# Antibody variants against a CHY-type domain-containing protein

The target was a CHY-type domain-containing protein: MTAWENAGHQVALRGVRMDAHTRCAHYHSLIDVIALKHHCCGIYYPCHLCHGELAGHEAMPWPADKFDEPAVLCGVCSTQLSPAQYLEADSCPNCQALFNPGCKAHRHLYFEADSGS

The starting antibody Fv, numbered sequentially along each chain, was: VH: QVQLVQSGAEVKKPGASVKVSCKASGYTFTDYAIHWVRQAPGQGLEWMGYIFPYIDKTNYHQNFKDRVTMTRDTSISTAYMELSRLRSDDTAVYYCARSLNKIVAYGPLAPWGQGTTVTVSS VL: DIVMSQSPSSLSASVGDRVTITCKSSQSLTGKYDGKNRLAWYQQKPGKSPKLLIYWASTRASGVPDRFSGSGSGTDFTLTISSLQPEDFATYYCQQNYSPTTFGQGTKLEIK

Structure prediction before any mutation:
């Protein structure tokens, strides 16, 4: 596995064959342009498979009580979004880059299921 | 060169539908959003919505969302806008326009198609 | 919707004049993370489609003459034509692209 770090972003970021817009070996479509902060380590990864390959520990979904804290990175412009902002947005509020809506279909891998919200 | 060529003028009766095409050339069609903007005679520009052809993602202005459908055919690099339940105040020139930058939902628009005149009269 | 208000609605001027058109938005168009203003200007001649002149408030689009310039930030923006040419008589529109796009109502620039 070849890991790439930071890719020009000012956050702790790792991915498998990651490009400058945080596309990775597992999700390399035109609009796979986000990375997600993993609560277990505080490091951004483009996807759960990148974390599984590189991190060396089990992933912890982002806690529901922290949905107002930054945990989603726009790979195009480096803007950080909270999970609450990201889940309601079709595109980056800064650069307007479109987000892959298919990533939200896998939200349970990245964000704690909200049994109370 | 980057170019958008639209279908020809349409004359419709109230209650009918119109479907305008916008054929793209000179670039990778699926990389850029296509926006639809109309202009009633003597009036300004009114944004109707966009489609992002890569994944068939659309967003419609509230004024049109129950009557407009935007689609595309990636095999022929063509976007479509269909407006149903036409009224006389839908008489306008309808433009398609490409986002300036790749994968951007909202941004500057260039180039524009030549426009398609739709006339709605009884 | 972000409301875009242009001023004046129409303007008469002579070749060689300096012309200023303003555009005001109902909320700031300044990107909160990069400080860039999501404001574009278009020129439209009768019977023709709009042509992009300026984007990000002040960046000139390719092929646009140096006499066109844009300025402003936040909610207040200006298009300036430094020395009018015969081909500049047209209608000008501002456009916000901070959120779902809206246009100003237009400014018609006529020959005096």
């Amino acid at each position: 596995m070849t890991a790439w770090e930071n890719a020009g972003h000012q956050v702790a970021l790792r991915g498998v064959r990651m490009d400058a817009h945080t596309r990775c070996a597992h999700y390399h479509s035109l609009i796979d342009v986000i990375a997600l902060k993993h609560h277990c380590c505080g490091i951004y990864y483009p996807c759960h498979l990148c974390h599984g390959e590189l991190a060396g520990h089990e992933a912890m979904p982002w806690p529901a009580d922290k949905f107002d804290e930054p945990a989603v990175l726009c790979g195009v412009c480096s803007t950080q979004l909270s999970p609450a902002q990201y889940l309601e947005a079709d595109s980056c509020p800064n650069c307007q880059a479109l987000f892959n809506p298919g990533c939200k279909a896998h939200r349970h891998l990245y964000f704690e299921a909200d049994s109370g919200s | 060169q980057v170019q958008l060529v639209q279908s020809g003028a349409e004359v419709k009766k109230p209650g009918a539908s119109v479907k305008v095409s916008c054929k793209a050339s000179g670039y990778t069609f699926t990389d850029y959003a296509i926006h639809w903007v109309r202009q009633a005679p003597g009036q300004g520009l009114e944004w109707m919505g966009y489609i992002f052809p890569y994944i068939d993602k659309t967003n419609y202005h509230q004024n049109f969302k129950d009557r407009v459908t935007m689609t595309r055919d990636t095999s022929i690099s063509t976007a479509y806008m269909e407006l149903s339940r036409l009224r006389s105040d839908d008489t306008a020139v309808y433009y398609c326009a490409r986002s300036l930058n790749k994968i951007v939902a909202y941004g500057p628009l260039a180039p524009w198609g030549q426009g398609t005149t739709v006339t709605v009269s009884s | 919707d972000i409301v875009m208000s242009q001023s004046p609605s129409s303007l008469s001027a002579s070749v060689g004049d300096r012309v200023t058109i303003t555009c005001k938005s109902s909320q700031s168009l300044t990107g909160k993370y990069d400080g860039k203003n999501r404001l574009a200007w278009y020129q439209q001649k009768p019977g023709k489609s709009p042509k992009l002149l300026i984007y990000w408030a002040s960046t000139r689009a390719s092929g646009v003459p140096d006499r066109f310039s844009g300025s402003g930030s936040g909610t207040d923006f200006t298009l300036t034509i430094s020395s009018l040419q015969p081909e500049d008589f047209a209608t000008y529109y501002c456009q916000q692209n901070y959120s779902p796009t809206t246009f100003g109502q237009g400014t018609k620039l006529e020959i005096k």

Every structure and outcome described here was computed, and none comes from a binding measurement.

## The VL loops and VH position 103

Round 1 combined VL G31D/N97F, and predicted binding was weaker than for the starting design, which remained the running best. VL Gly31 in CDR-L1 had only grazed target Asn94, as VL Asn97 in CDR-L3 had grazed target Gln96. The variant could not be placed reliably on the target, so its contacts were unknown. Either the new negative charge or the new aromatic ring might have been responsible.

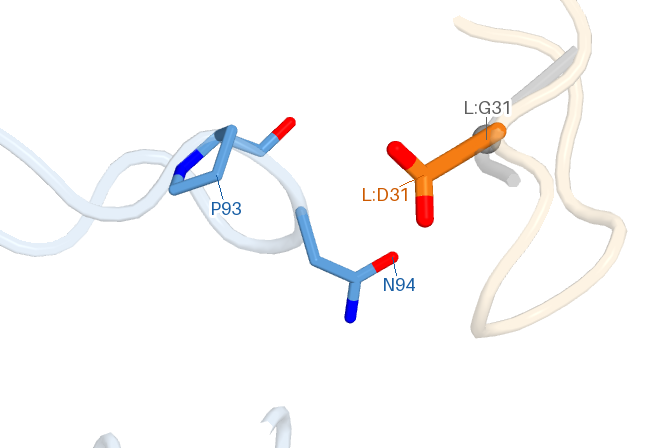
VL G31D is laid onto the earlier design's pose near target Pro93 and Asn94, with the old residue in gray, the new side chain in orange and target residues in blue. In every panel, a dashed line is a polar contact in that particular model; only those that persist from model to model count as bonds in the text.

In round 2, VH I103N/VL Y33D also weakened predicted binding. VH Ile103 in CDR-H3 had rested against target Leu30, Ile31 and Ala97, while its backbone hydrogen-bonded to that of target Leu98. VL Tyr33 in CDR-L1 had lain against target Thr79 and Asn94. No dependable pose emerged for the variant. Asparagine and aspartate are costly to remove from water and plausibly made poor substitutes at these packing positions, though their effects could not be separated.

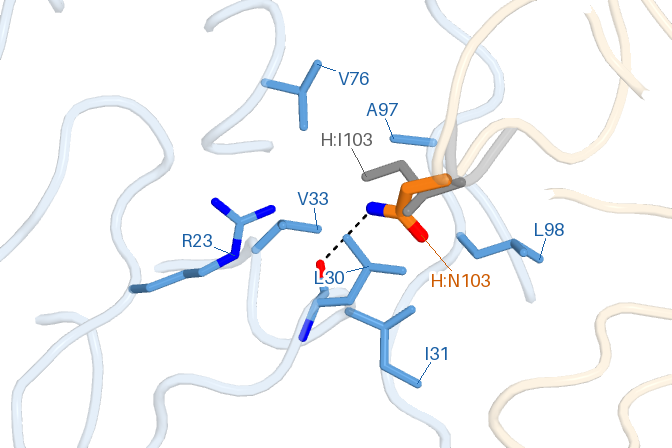
VH I103N is shown among target residues including Leu30, Ile31, Ala97 and Leu98.

Round 3 tested VH I103M alone, a change expected to hurt. Methionine kept the position hydrophobic, yet the model no longer settled on a binding arrangement. This suggested that the patch around target Leu30, Ile31 and Ala97 was sensitive to shape, preferring branched isoleucine to a longer, more flexible chain.

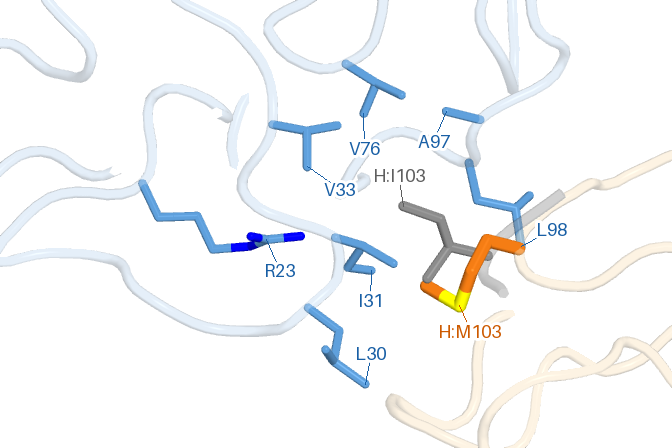
VH I103M appears with target Leu30, Ile31, Ala97 and their neighbors.

Predicted binding was again weaker in round 4, with VH Y54R/I103V. VH Tyr54 in CDR-H2 had covered target Ser29, Leu30 and Ile31 and hydrogen-bonded to the Leu30 backbone. Arginine replaced that ring with a flexible, charged chain, while valine shortened VH residue 103 by one carbon. Both could have loosened the fit on the same target loop, but the variant's placement was too uncertain to tell.

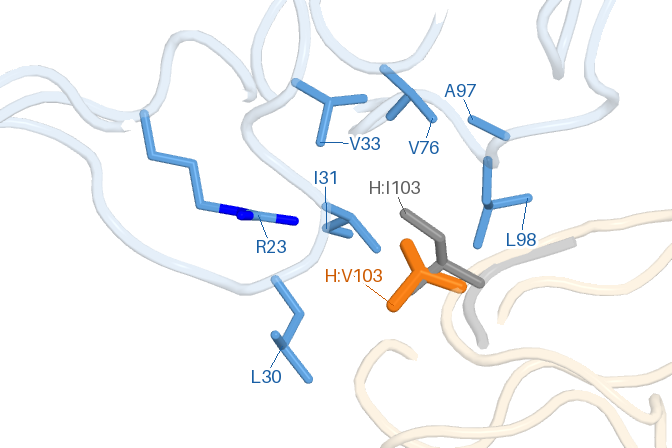
VH I103V is drawn beside target residues including Leu30, Ile31, Val33 and Ala97.

## The VH loops around target Leu30, Asp90 and Leu98

Round 5 made the single change VH K57R, and predicted binding weakened. VH Lys57 in CDR-H2 had formed a salt bridge with target Asp90. Arginine preserved the positive charge but yielded no trustworthy pose. Its longer reach and broad guanidinium group may have suited the site less well than the small amino group of lysine.

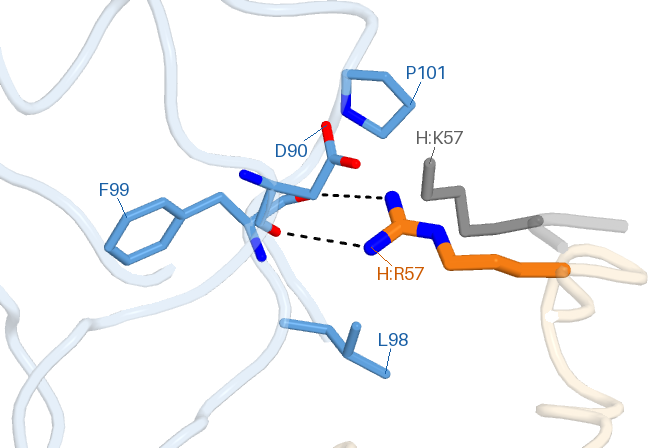
VH K57R is shown with target Asp90, Leu98, Phe99 and Pro101.

The pair in round 6, VH D31M/Y54L, was expected to hurt. VH Asp31 in CDR-H1 had leaned on target Leu30, which VH Tyr54 also contacted. Leucine lacks the hydroxyl with which tyrosine can bond to a backbone, so added hydrophobicity may have come at the price of a useful polar contact. The new contacts could not be established, and the methionine might equally have contributed.

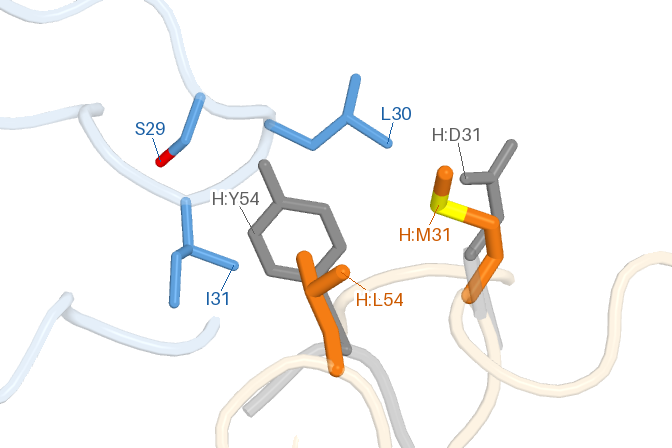
VH D31M/Y54L is shown beside target Ser29, Leu30 and Ile31.

Round 7 introduced VH I103L/V104P and gave weaker predicted binding, leaving the starting design as the running best. VH Val104 had only skimmed target residues Cys95 to Leu98, but it sat between VH Ile103 and Ala105, whose backbones bonded to target Leu98 and Gln96, respectively. Proline might have distorted this stretch of CDR-H3, or the shifted branch point of leucine might have spoiled the packing. Without a reliable pose, both remained conjectures.

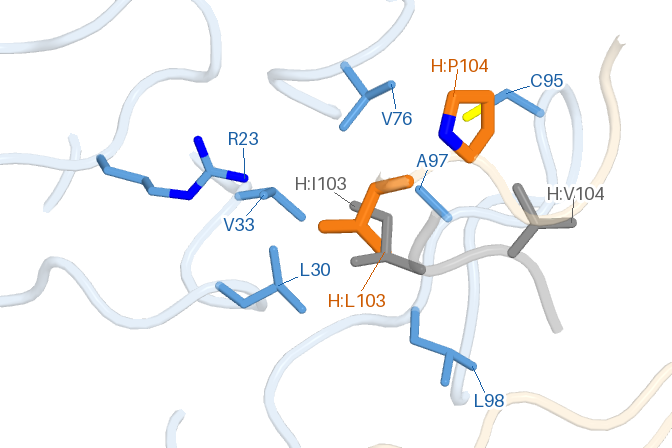
VH I103L/V104P appears with target residues including Leu30, Cys95, Ala97 and Leu98.

With VH A33V in round 8, predicted binding became far stronger, and the variant took over as the running best. VH Ala33 in CDR-H1 had made no consistent contact with the target, and valine only just reached target Leu98. Elsewhere, VL Arg38 gained a further hydrogen bond to target Asn94. These modest differences did not fully explain so large an effect. The bulkier, branched side chain may have filled space and steadied the neighboring loops.

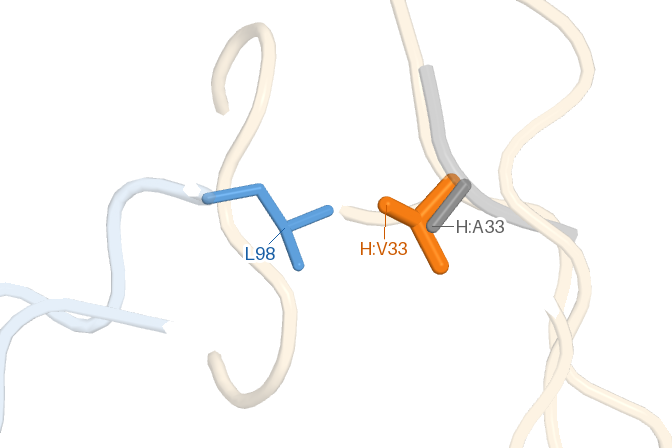
VH A33V is shown next to target Leu98.

## CDR-L1 and CDR-H3

Round 9 tried VL R38K on this new background, and predicted binding was about the same, so arginine stayed. VL Arg38 in CDR-L1 had bonded to the backbone of target Asn94 and made the additional bond to that residue seen in round 8. Lysine kept only the backbone bond, which suggested that the additional one was not the main source of the earlier gain.

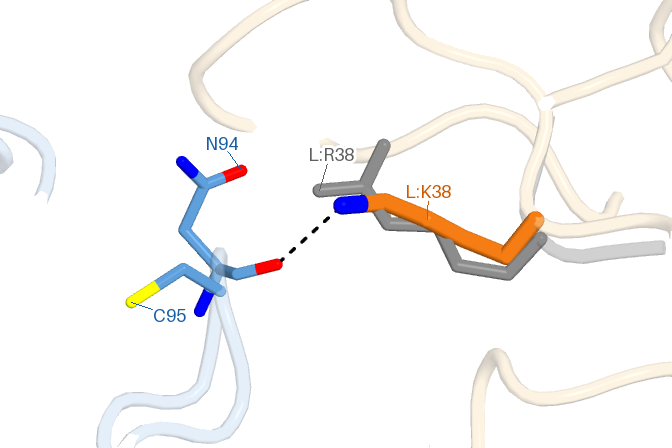
VL R38K is drawn with target Asn94 and Cys95.

Round 10 paired VH I103M/VL Y33G, which was expected to hurt greatly. In the running best, VH Ile103 nestled against target Leu30, Ile31, Val33 and Ala97. VL Tyr33 spread across target Thr79, Leu81, Pro93 and Asn94 and hydrogen-bonded to target Gln85 in a helix. The variant had no convincing placement. Glycine removed the entire tyrosine side chain, but methionine had already been unfavorable in round 3, so the loss could not be assigned to glycine alone.

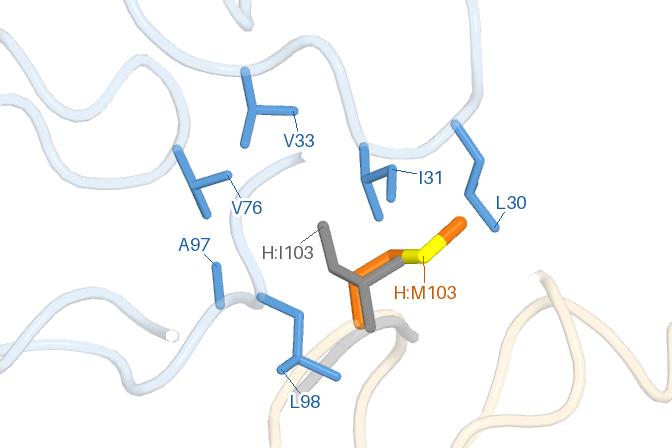
VH I103M is laid onto the earlier design's pose among target Leu30, Ile31, Val33, Val76, Ala97 and Leu98.

In round 11, VL G31S/N97Y strengthened predicted binding, and both changes joined VH A33V in the running best. VL Gly31 had lacked a steady contact, whereas serine hydrogen-bonded to target Asn94. VL Tyr97, like the asparagine before it, merely brushed target Gln96. A small, neutral hydroxyl group pairing with Asn94 offered a plausible explanation, although neither change was tested alone. Round 1 had altered the same positions with the opposite result, but with different residues and without VH Val33.

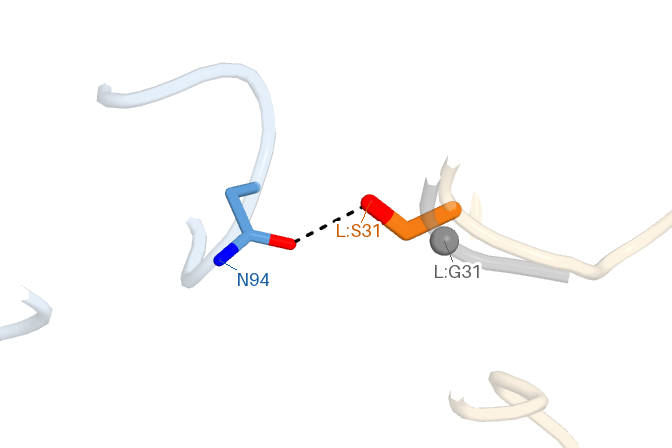
VL G31S is shown beside target Asn94.

Round 12 brought VH I103S/VL D34N, and predicted binding was far weaker. VH Ser103 retained the backbone bond to target Leu98 and the contact with Leu30, but lost target Ile31, Val33 and Ala97. In CDR-L1, VL Asn34 hydrogen-bonded to target Asn94, which aspartate had scarcely reached, and VL Arg38 gained a bond to the target Pro93 backbone. Meanwhile, the bonds from VL Tyr33 to target Gln85 and from the VL Tyr98 backbone to target Gln96 disappeared. The new polar contacts apparently could not compensate for the lost packing and bonds.

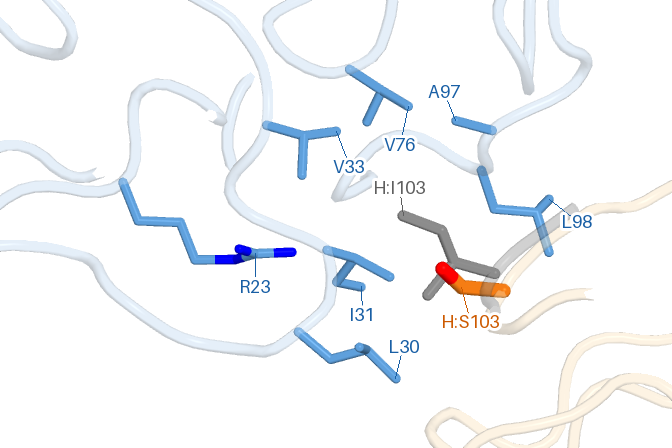
VH I103S appears among target residues including Leu30, Ile31, Val33, Ala97 and Leu98.

## The target loop from Pro93 to Gln96

Round 13 repeated VL R38K, now alongside VL Ser31 and Tyr97, and left predicted binding essentially unchanged. Lysine again kept only the bond to the target Asn94 backbone, while VL Asp34 picked up a hydrogen bond to Asn94. Either long, positively charged side chain seemed adequate here, in contrast to VH position 57. The running best kept arginine.

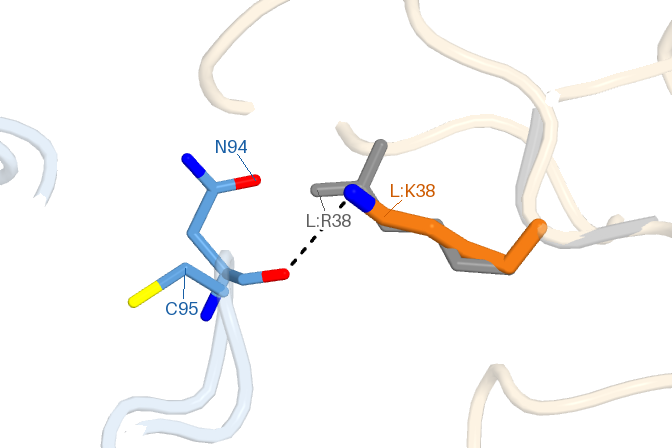
VL R38K is shown near target Asn94 and Cys95.

VH Y106H, in round 14, was expected neither to help nor to hurt appreciably and was not carried forward. At this CDR-H3 position, histidine lay against target Gln96 as tyrosine had, so a smaller ring appeared sufficient. The backbone bond from VL Tyr98 to target Gln96 was lost at little apparent cost, making it an unlikely sole cause of the decline in round 12.

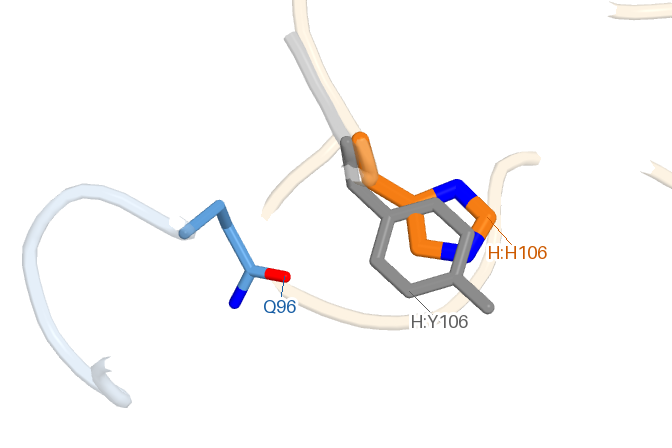
VH Y106H is drawn beside target Gln96.

Round 15 combined VL S31Q/R38W, and predicted binding was much weaker. VL Ser31 and Arg38 had both hydrogen-bonded to target Asn94. VL Gln31 still touched Asn94 and bonded to the target backbone at Pro93 and Asn94. VL Trp38 pressed against target Asn94, Cys95 and Gln96 but made none of arginine's hydrogen bonds. A bulky, uncharged ring may have suited this polar loop poorly, though the longer glutamine could have shared the blame.

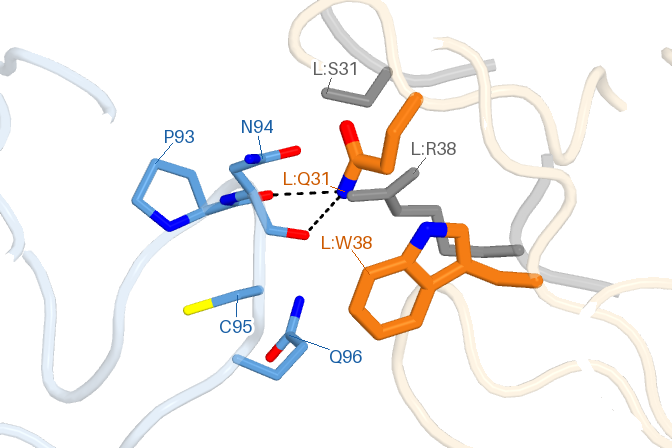
VL S31Q/R38W is shown with target Pro93, Asn94, Cys95 and Gln96.

## The whole interface

The best design overall came from round 11 and carried VH A33V with VL G31S/N97Y. Its predicted binding was far stronger than that of the starting design, and its interface was modelled with moderate confidence.

Its sequence was: VH: QVQLVQSGAEVKKPGASVKVSCKASGYTFTDYVIHWVRQAPGQGLEWMGYIFPYIDKTNYHQNFKDRVTMTRDTSISTAYMELSRLRSDDTAVYYCARSLNKIVAYGPLAPWGQGTTVTVSS VL: DIVMSQSPSSLSASVGDRVTITCKSSQSLTSKYDGKNRLAWYQQKPGKSPKLLIYWASTRASGVPDRFSGSGSGTDFTLTISSLQPEDFATYYCQQYYSPTTFGQGTKLEIK

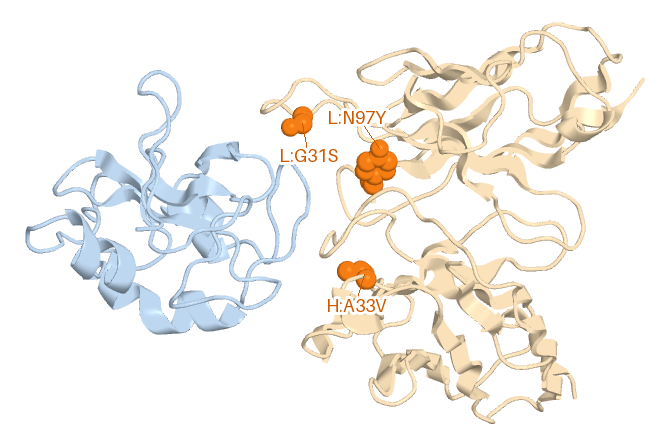
The final complex is shown with the target in pale blue, the binder in pale orange and the side chains that differ from the start as orange spheres.

On the hydrophobic side of the site, around target Leu30, Ile31, Ala97 and Leu98, the predictions favored a close fit from VH Phe52, Tyr54, Ile55 and Ile103. Valine was strongly preferred to alanine at VH position 33, and lysine to arginine at VH position 57, opposite target Asp90. The backbones of VH Ile103 and Ala105 paired with the target backbone, while either tyrosine or histidine served at VH position 106.

Around target Asn94, the predictions favored hydrogen-bonding side chains: serine at VL position 31, tested together with VL Tyr97, and arginine or lysine at VL position 38, with VL Tyr33 supplying both a ring and a hydroxyl. They argued most consistently against replacing VH Ile103, even with another hydrophobic residue. On the less direct evidence of paired changes, they also discouraged removing VH Tyr54 or VL Tyr33, putting proline at VH position 104, and putting tryptophan at VL position 38.